# Reading a minibinder's interface with a fungal thioesterase domain

The target is a thioesterase domain-containing protein from the fungal family Aspergillaceae.

Target sequence: MPHRPSSKRHAFFEPNLEISPQDVECFASLPFAAPYLSSPLYEPVPFVTRYDTEGTSNKFFSKVINTADTILHLLALARVPDSKPNQTPDQHDDSAPDFVVFVSLGPDLCGFQGTVHGGVLAALLDEALGLCAESTELVSKGHTRLYTAGLEISYRSPVHAPSVAMIKTWVTKRHGRKWFLEAQILDQDGMVKAEAKTLYISSRIDAGL

The starting design is a minibinder of 73 residues: MSTEEKLFLLLLIMVIYDMMYNRRMKRIKEESGGSEDVEEAAERLKRRKRITKFRFLVARANLIRKIAKEAAQ

Folding the sequences together gives this model.
Amino acid sequence: MPHRPSSKRHAFFEPNLEISPQDVECFASLPFAAPYLSSPLYEPVPFVTRYDTEGTSNKFFSKVINTADTILHLLALARVPDSKPNQTPDQHDDSAPDFVVFVSLGPDLCGFQGTVHGGVLAALLDEALGLCAESTELVSKGHTRLYTAGLEISYRSPVHAPSVAMIKTWVTKRHGRKWFLEAQILDQDGMVKAEAKTLYISSRIDAGL
Amino acid sequence: MSTEEKLFLLLLIMVIYDMMYNRRMKRIKEESGGSEDVEEAAERLKRRKRITKFRFLVARANLIRKIAKEAAQ
């Protein structure tokens, strides 16, 4: 197949340049979120699937659950990338998460009366894990594509709506092409309501075809 | 400087920063022919604008909350 250069369809999206004052005000007043919003170790990053793209991409997060009664406010923060990549903690990475998402959860997300549907929690965990992995310098430069090889979710207790939750995500290990990540959904009291573990497999985009 | 004066200063700085950002982005687009160096510069500018706006909005939210608390005394 001969490759043809793209024409002018590539208006780069800039919706992430406009941080909502209402999203910041929603989370900045909350004790569990304020330390992250005020920390120099974290910076805002686009939650890219909240924005329309051409075709049928991103419709779940950008339209279906992007309403006043579903997810009204959402804010994503990534740990600043100047972490020392050659630093190897011997014991544990008890440090702060690599990626944090704050979400307001509206009543239309409920599967049972007052309880957010487990499928919604799974979608949030899956998206946060993917965005955490994509926020790395290697993937963000477009050299690498990640494919989901596995996703395991454990539900510990109900998430009620309306409420505000935090999703913490870590890259726990990278070994060859394998990317191991974990995530947690926490309520405002710091209780872990659900957890996820995922495995991604990387491949280089510029591999010859 | 009073809390309210700090809030107005932040709003002024944010407006000036937006104007400067728009001028720089327009200049980058006018110089662009799809060059990777120009696109990378635009992405760095977008990142810096996003960070700066976020920091100002957090400071603004904190000052508004402080004003509201003082008014409730």
């Amino acid at each position: 197949m001969p490759h043809r250069p793209s024409s002018k369809r590539h208006a780069f999206f800039e919706p992430n340049l406009e941080i909502s004052p209402q999203d910041v005000e929603c989370f900045a007043s909350l004790p569990f979120a304020a330390p992250y919003l005020s920390s120099p170790l974290y910076e805002p990053v686009p939650f890219v699937t909240r924005y329309d793209t051409e075709g049928t991409s991103n419709k779940f997060f950008s339209k279906v659950i992007n309403t006043a009664d579903t997810i009204l406010h959402l804010l994503a923060l990534a740990r600043v990338p100047d972490s020392k990549p050659n630093q190897t903690p011997d014991q544990h990475d008890d440090s702060a998460p690599d990626f944090v998402v704050f979400v307001s959860l509206g009543p239309d997300l409920c599967g049972f009366q007052g309880t957010v549907h487990g499928g919604v929690l799974a979608a949030l965990l899956d998206e946060a894990l993917g965005l955490c992995a994509e926020s790395t310098e290697l993937v963000s430069k477009g050299h690498t594509r990640l494919y989901t090889a596995g996703l395991e979710i454990s539900y510990r207790s109900p998430v009620h709506a309306p409420s505000v939750a935090m999703i913490k995500t870590w890259v726990t290990k990278r070994h060859g092409r394998k990317w191991f990540l974990e995530a947690q959904i926490l309520d405002q009291d710091g209780m872990v309501k659900a957890e996820a573990k995922t495995l991604y497999i990387s491949s280089r985009i510029d591999a010859g075809l | 400087m009073s809390t309210e004066e700090k809030l107005f200063l932040l709003l002024l700085i944010m407006v000036i920063y937006d104007m400067m950002y728009n001028r720089r982005m327009k200049r980058i687009k006018e110089e662009s022919g799809g060059s990777e160096d120009v696109e990378e510069a635009a992405e760095r500018l977008k990142r810096r604008k996003r960070i700066t706006k976020f920091r100002f909005l957090v400071a603004r939210a904190n000052l508004i909350r402080k004003i509201a608390k003082e008014a409730a005394q």

The site on the target combines a loop running through F12, P15 and I19, a helical stretch carrying P21, V24 and E25, and a neighbouring patch that includes L37, E43, P44, L75 and L77. It offers nonpolar side chains, acidic groups and exposed backbone.

Every structure here is computed, and every change in binding is a model's prediction, with nothing measured. Each design is built on, and compared with, the best so far, called the incumbent. All edited positions lie in the binder's second helix.

## 1. R47Q+F54Y

What does R47Q+F54Y do to the predicted strength of the complex?

Result: Weakens it greatly.

In the incumbent, binder R47 forms a salt bridge with target E43, and binder F54 nestles among the target's V24, L37, P44, L75 and L77. Glutamine removes the charge, while tyrosine brings a hydroxyl to a greasy pocket. Either could be costly, but the model cannot place this variant reliably, and the two edits cannot be judged apart.

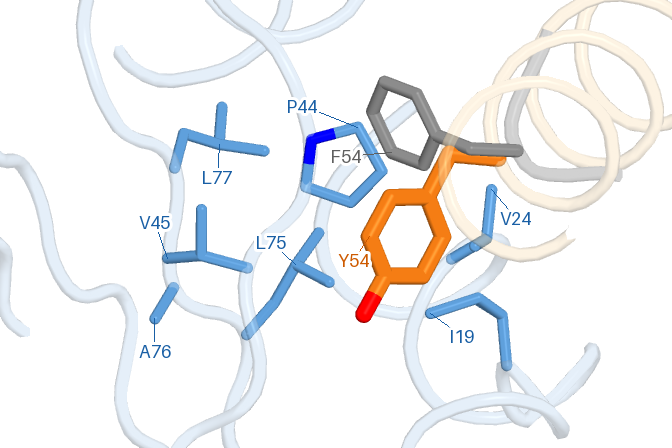
F54Y, laid onto the earlier design's pose near target V24, P44, L75 and L77, with the old side chain gray, the new one orange and target residues blue. The close-ups each come from a single predicted structure, whose polar contacts are dashed; the text goes by what most predictions agree on, which may be fewer bonds.

## 2. F54L

Does F54L weaken or strengthen the predicted association with the target?

Result: Does neither, so the incumbent stays.

Leucine keeps the target's V24, L37 and P44 but no longer reaches L75 or L77. The pose shifts: binder R50 loses its hold on target I19, P44 and P46, while binder K46 and R47 gain contacts that include target P15 and V80. An aromatic ring seems dispensable here, though the new contacts may be compensating.

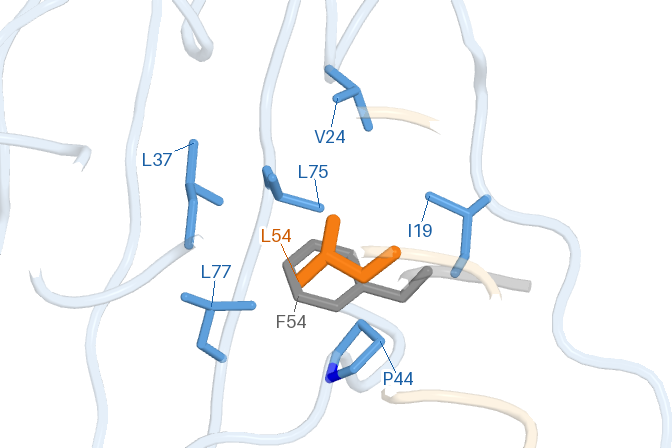
F54L among target I19, V24, L37, P44, L75 and L77.

## 3. R50Y+R55Y

Up, down or flat: how does R50Y+R55Y affect predicted binding?

Result: Down, by a lot.

Both binder arginines donate hydrogen bonds to the target's backbone in the incumbent, R50 at P44 and R55 at S39 and Y42. R50 also lies against target I19, P44 and P46. A rigid tyrosine is probably a poor substitute for a long, flexible donor, but the variant has no dependable pose to show which edit matters.

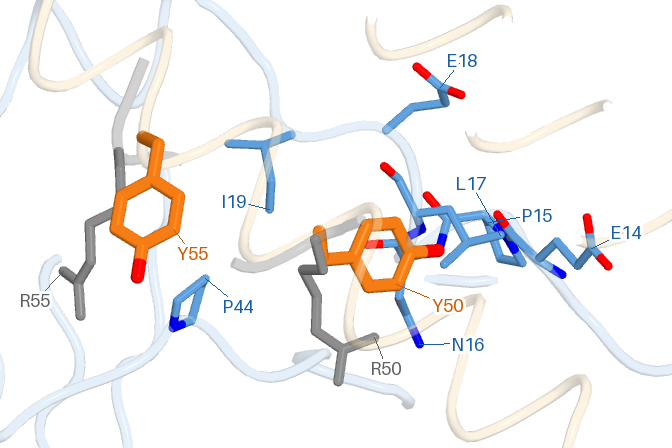
R50Y+R55Y, laid onto the earlier design's pose, with target E14 through I19 and P44.

## 4. E43N

Gain, loss or no change in predicted binding from E43N?

Result: Gain. E43N is carried forward in the new incumbent.

This is the binder's E43, and neither it nor the asparagine makes a lasting target contact. The pose shifts, and binder R50 trades its backbone hydrogen bond at target P44 for one at F12. Removing a negative charge may help near an acidic site, but direct contacts at the edited position do not explain the gain.

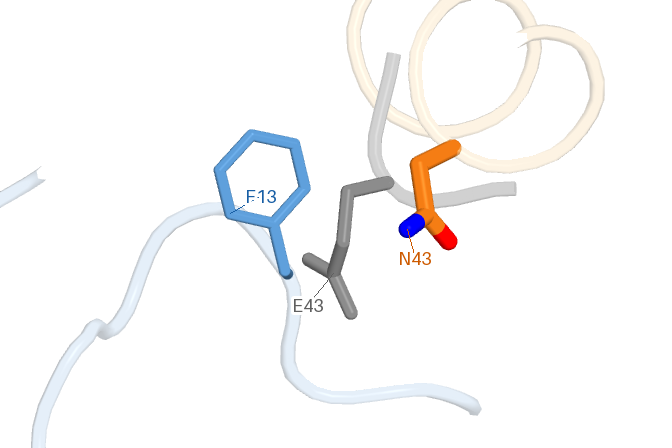
Binder E43N with target F13.

## 5. F54I

True or false: relative to the incumbent, F54I is predicted to favor binding.

Result: False; it strongly disfavors binding.

Isoleucine keeps the target's V24 and P44 and picks up I19, but loses L37, L75 and L77. Leucine, its isomer, kept L37 and was tolerated in the starting design. Shape is the likely difference: isoleucine branches right beside the backbone, which may stop it from extending across the pocket.

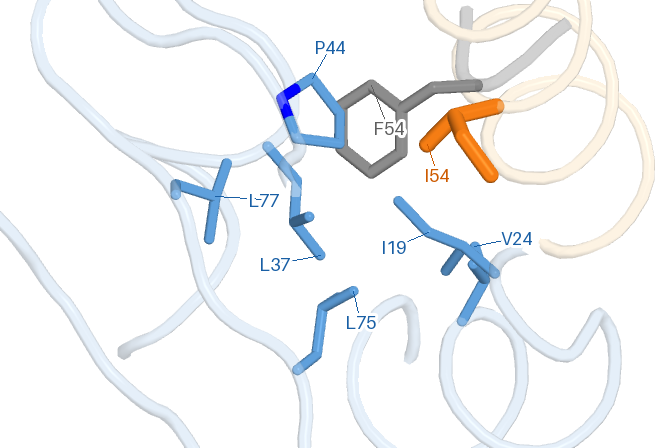
F54I among target I19, V24, L37, P44, L75 and L77.

## 6. N62Q

What does N62Q do to the modelled strength of the complex?

Result: Nothing notable, and the edit is dropped.

Binder N62 only grazes target A28. The longer glutamine reaches target S38 and forms a hydrogen bond. At the edge of an interface, such a bond may do little more than replace one with water.

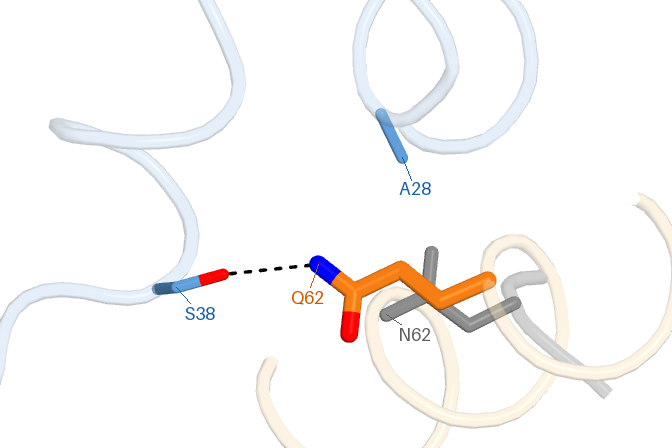
N62Q with target A28 and S38.

## 7. K46V+L57A

Does K46V+L57A weaken or strengthen the predicted association?

Result: Does neither. The incumbent stands.

Binder K46 just brushes target P15, whereas valine rests against both F13 and P15. At binder position 57, alanine still meets target P21 and V24, as leucine did. Binder N43 also gains a hydrogen bond to target R9. Position 57 may not need much bulk, although a gain and a loss could be cancelling.

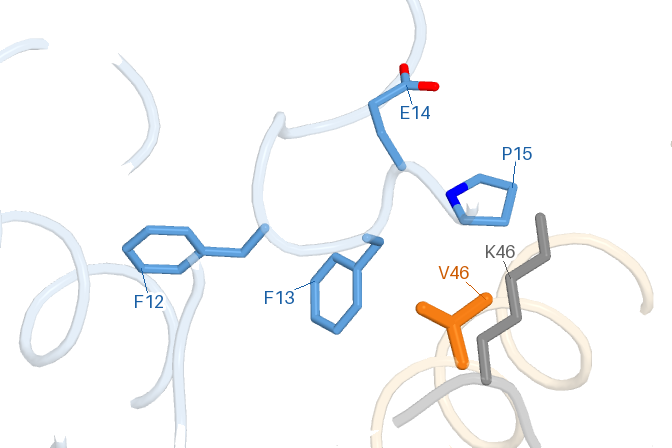
K46V beside target F12, F13, E14 and P15.

## 8. F54M+R65A

Up, down or flat: where does F54M+R65A take predicted binding?

Result: Flat, so neither edit is kept.

Methionine, unbranched and flexible, retains the target's V24, L37, P44 and L77, missing only L75. Alanine gives up most of binder R65's contact with target S29, and binder R55 adds a hydrogen bond to the backbone of target L37. As with leucine, a nonpolar side chain that reaches L37 appears adequate at position 54.

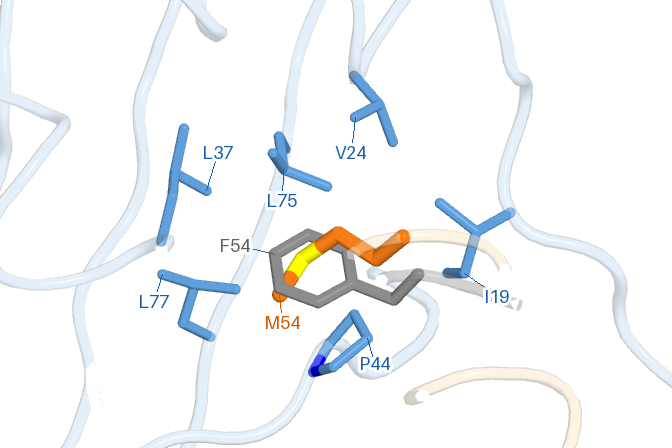
F54M among target I19, V24, L37, P44, L75 and L77.

## 9. K46E+F54V

Gain, loss or no change in expected binding from K46E+F54V?

Result: Loss.

Valine repeats the isoleucine pattern, touching target I19, V24 and P44 while losing L37, L75 and L77. The glutamate at binder position 46 sits against target P15 and reverses a charge near an acidic loop. The resemblance to F54I makes valine a plausible cause, but this design does not isolate it.

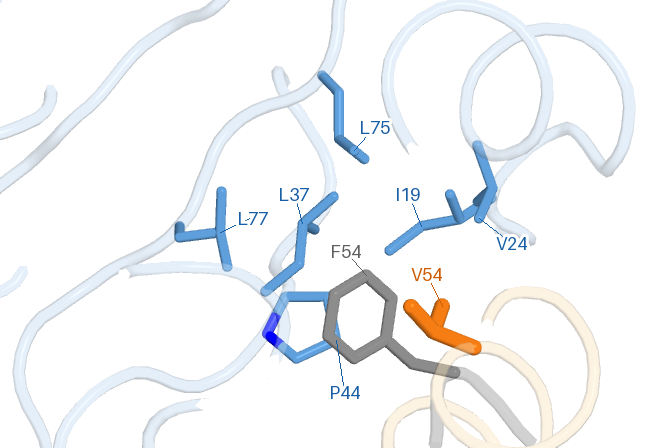
F54V among target I19, V24, L37, P44, L75 and L77.

## 10. L57T+N62D

True or false: L57T+N62D is predicted to favor binding over the incumbent.

Result: True. Both edits join E43N in the new incumbent.

Threonine keeps leucine's contacts with target P21 and V24 and adds E25. A small side chain with both a methyl and a hydroxyl may suit this border between nonpolar and charged surface. Aspartate at binder position 62 loses the faint touch on target A28 and has no stable partner. It could still act indirectly, so the credit belongs to the pair.

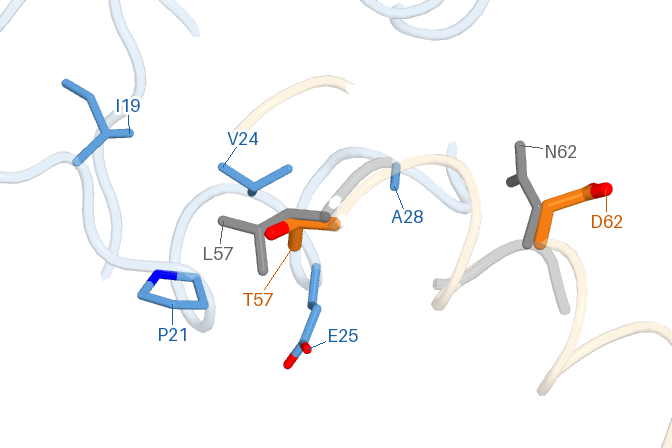
L57T+N62D with target I19, P21, V24, E25 and A28.

## 11. I51V

What does I51V do to the predicted strength of the complex?

Result: Nothing notable. The binder keeps I51.

Isoleucine and valine both lean on target E43. Valine has the same branching next to the backbone and is one carbon smaller, so that extra carbon seems to contribute little.

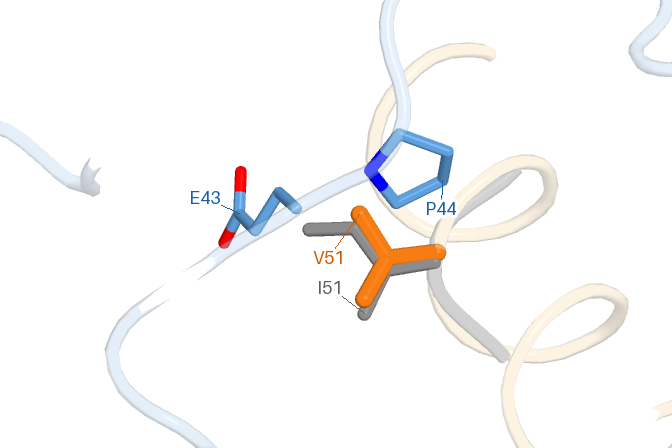
I51V beside target E43 and P44.

## 12. R50Q+R65H

Does R50Q+R65H weaken or strengthen the modelled association?

Result: Weakens it markedly.

In this incumbent, binder R50 hydrogen bonds to the backbone of target E14 and L17 and lies along I19, P44 and P46. The shorter, neutral glutamine holds only L17 and I19. Histidine preserves binder R65's contact with target S29. Elsewhere, binder R47 gains a backbone hydrogen bond at target P44, but binder R60 loses its salt bridge to target E25. The contacts point toward R50Q, though it is not tested alone.

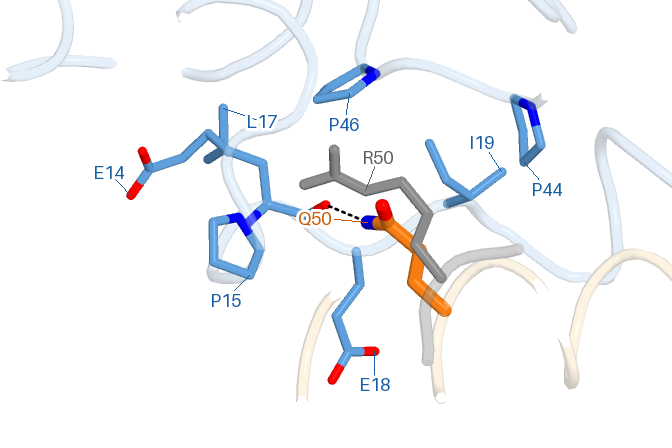
R50Q with target E14, P15, L17, E18, I19, P44 and P46.

## 13. R44E+I51V

Up, down or flat: how does R44E+I51V affect predicted binding?

Result: Down, steeply.

Valine again meets target E43, and I51V alone was neutral on this same incumbent. That implicates R44E, by itself or in combination. Neither residue at binder position 44 touches the target consistently, yet the salt bridge from binder R60 to target E25 disappears. Turning a positive charge negative may repel the acidic site from a distance, an inference the local contacts cannot confirm.

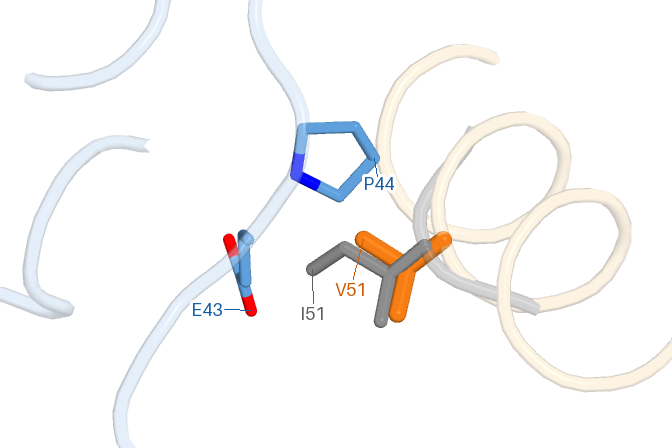
I51V beside target E43 and P44.

## 14. F56Y

Gain, loss or no change in predicted binding from F56Y?

Result: No change, and the incumbent remains.

Neither ring at binder position 56 engages the target, so the added hydroxyl probably has little to help or disturb. Binder R47 picks up a contact with target F12, with no evident benefit.

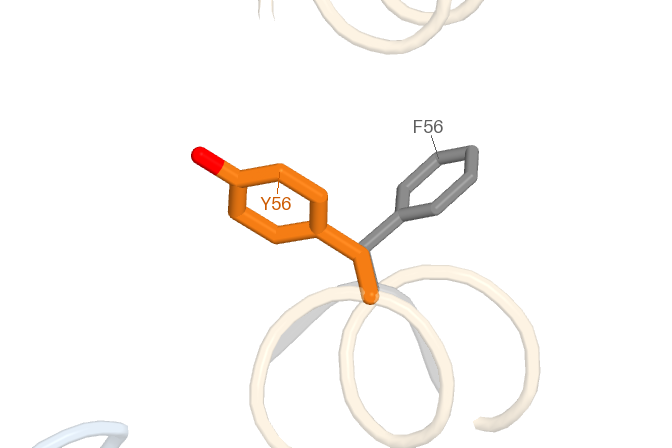
F56Y, with no target residue close enough to be drawn.

## 15. I51L

True or false: relative to the incumbent, I51L is expected to favor binding.

Result: False; it disfavors binding by a wide margin.

Leucine still touches target E43. Binder K53 gains a salt bridge with target E18, while binder R65 leaves target S29. These changes do not readily explain so large a drop. Since valine is tolerated, position 51 may prefer branching next to the backbone, the opposite of position 54.

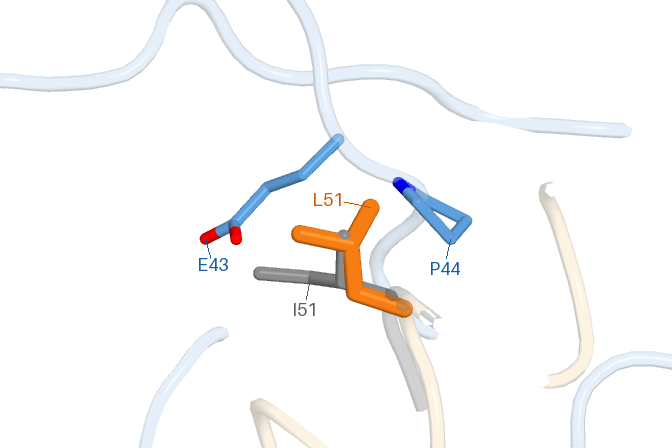
I51L beside target E43 and P44.

## What this target wants

The best design overall is design 10, which carries E43N+L57T+N62D. Its interface is modelled with confidence, and its predicted binding is far better than the starting design's.

Final sequence: MSTEEKLFLLLLIMVIYDMMYNRRMKRIKEESGGSEDVEEAANRLKRRKRITKFRFTVARADLIRKIAKEAAQ

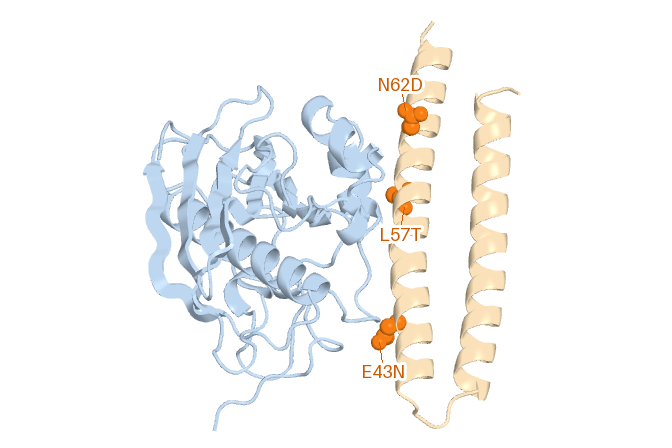
The whole final complex, with the target pale blue, the binder pale orange and the side chains that differ from the start as orange spheres.

The predictions favor a helix with a nonpolar center flanked by arginines. Binder position 54 needs a hydrophobic side chain that spans the target's V24, L37 and P44. Phenylalanine serves, leucine and methionine appear tolerated, and binder V58 adds a contact with L37. Position 51 suits isoleucine or valine against target E43. Position 57 can be small, and threonine beside target P21, V24 and E25 does well when paired with D62.

Around this center, binder R50 and R55 hydrogen bond to the target's backbone, while R47 and R60 form salt bridges with target E43 and E25. Every design replacing R47, R50 or R55 is predicted to bind much more weakly, though each also carries another edit. Binder positions 56 and 65 look more forgiving.

The predictions argue against isoleucine at 54 and leucine at 51, and less cleanly against valine or tyrosine at 54. They also favor keeping acids away from binder positions 43 and 44, even though neither makes steady contact with the target. That caution is local, since the best design carries an aspartate at 62.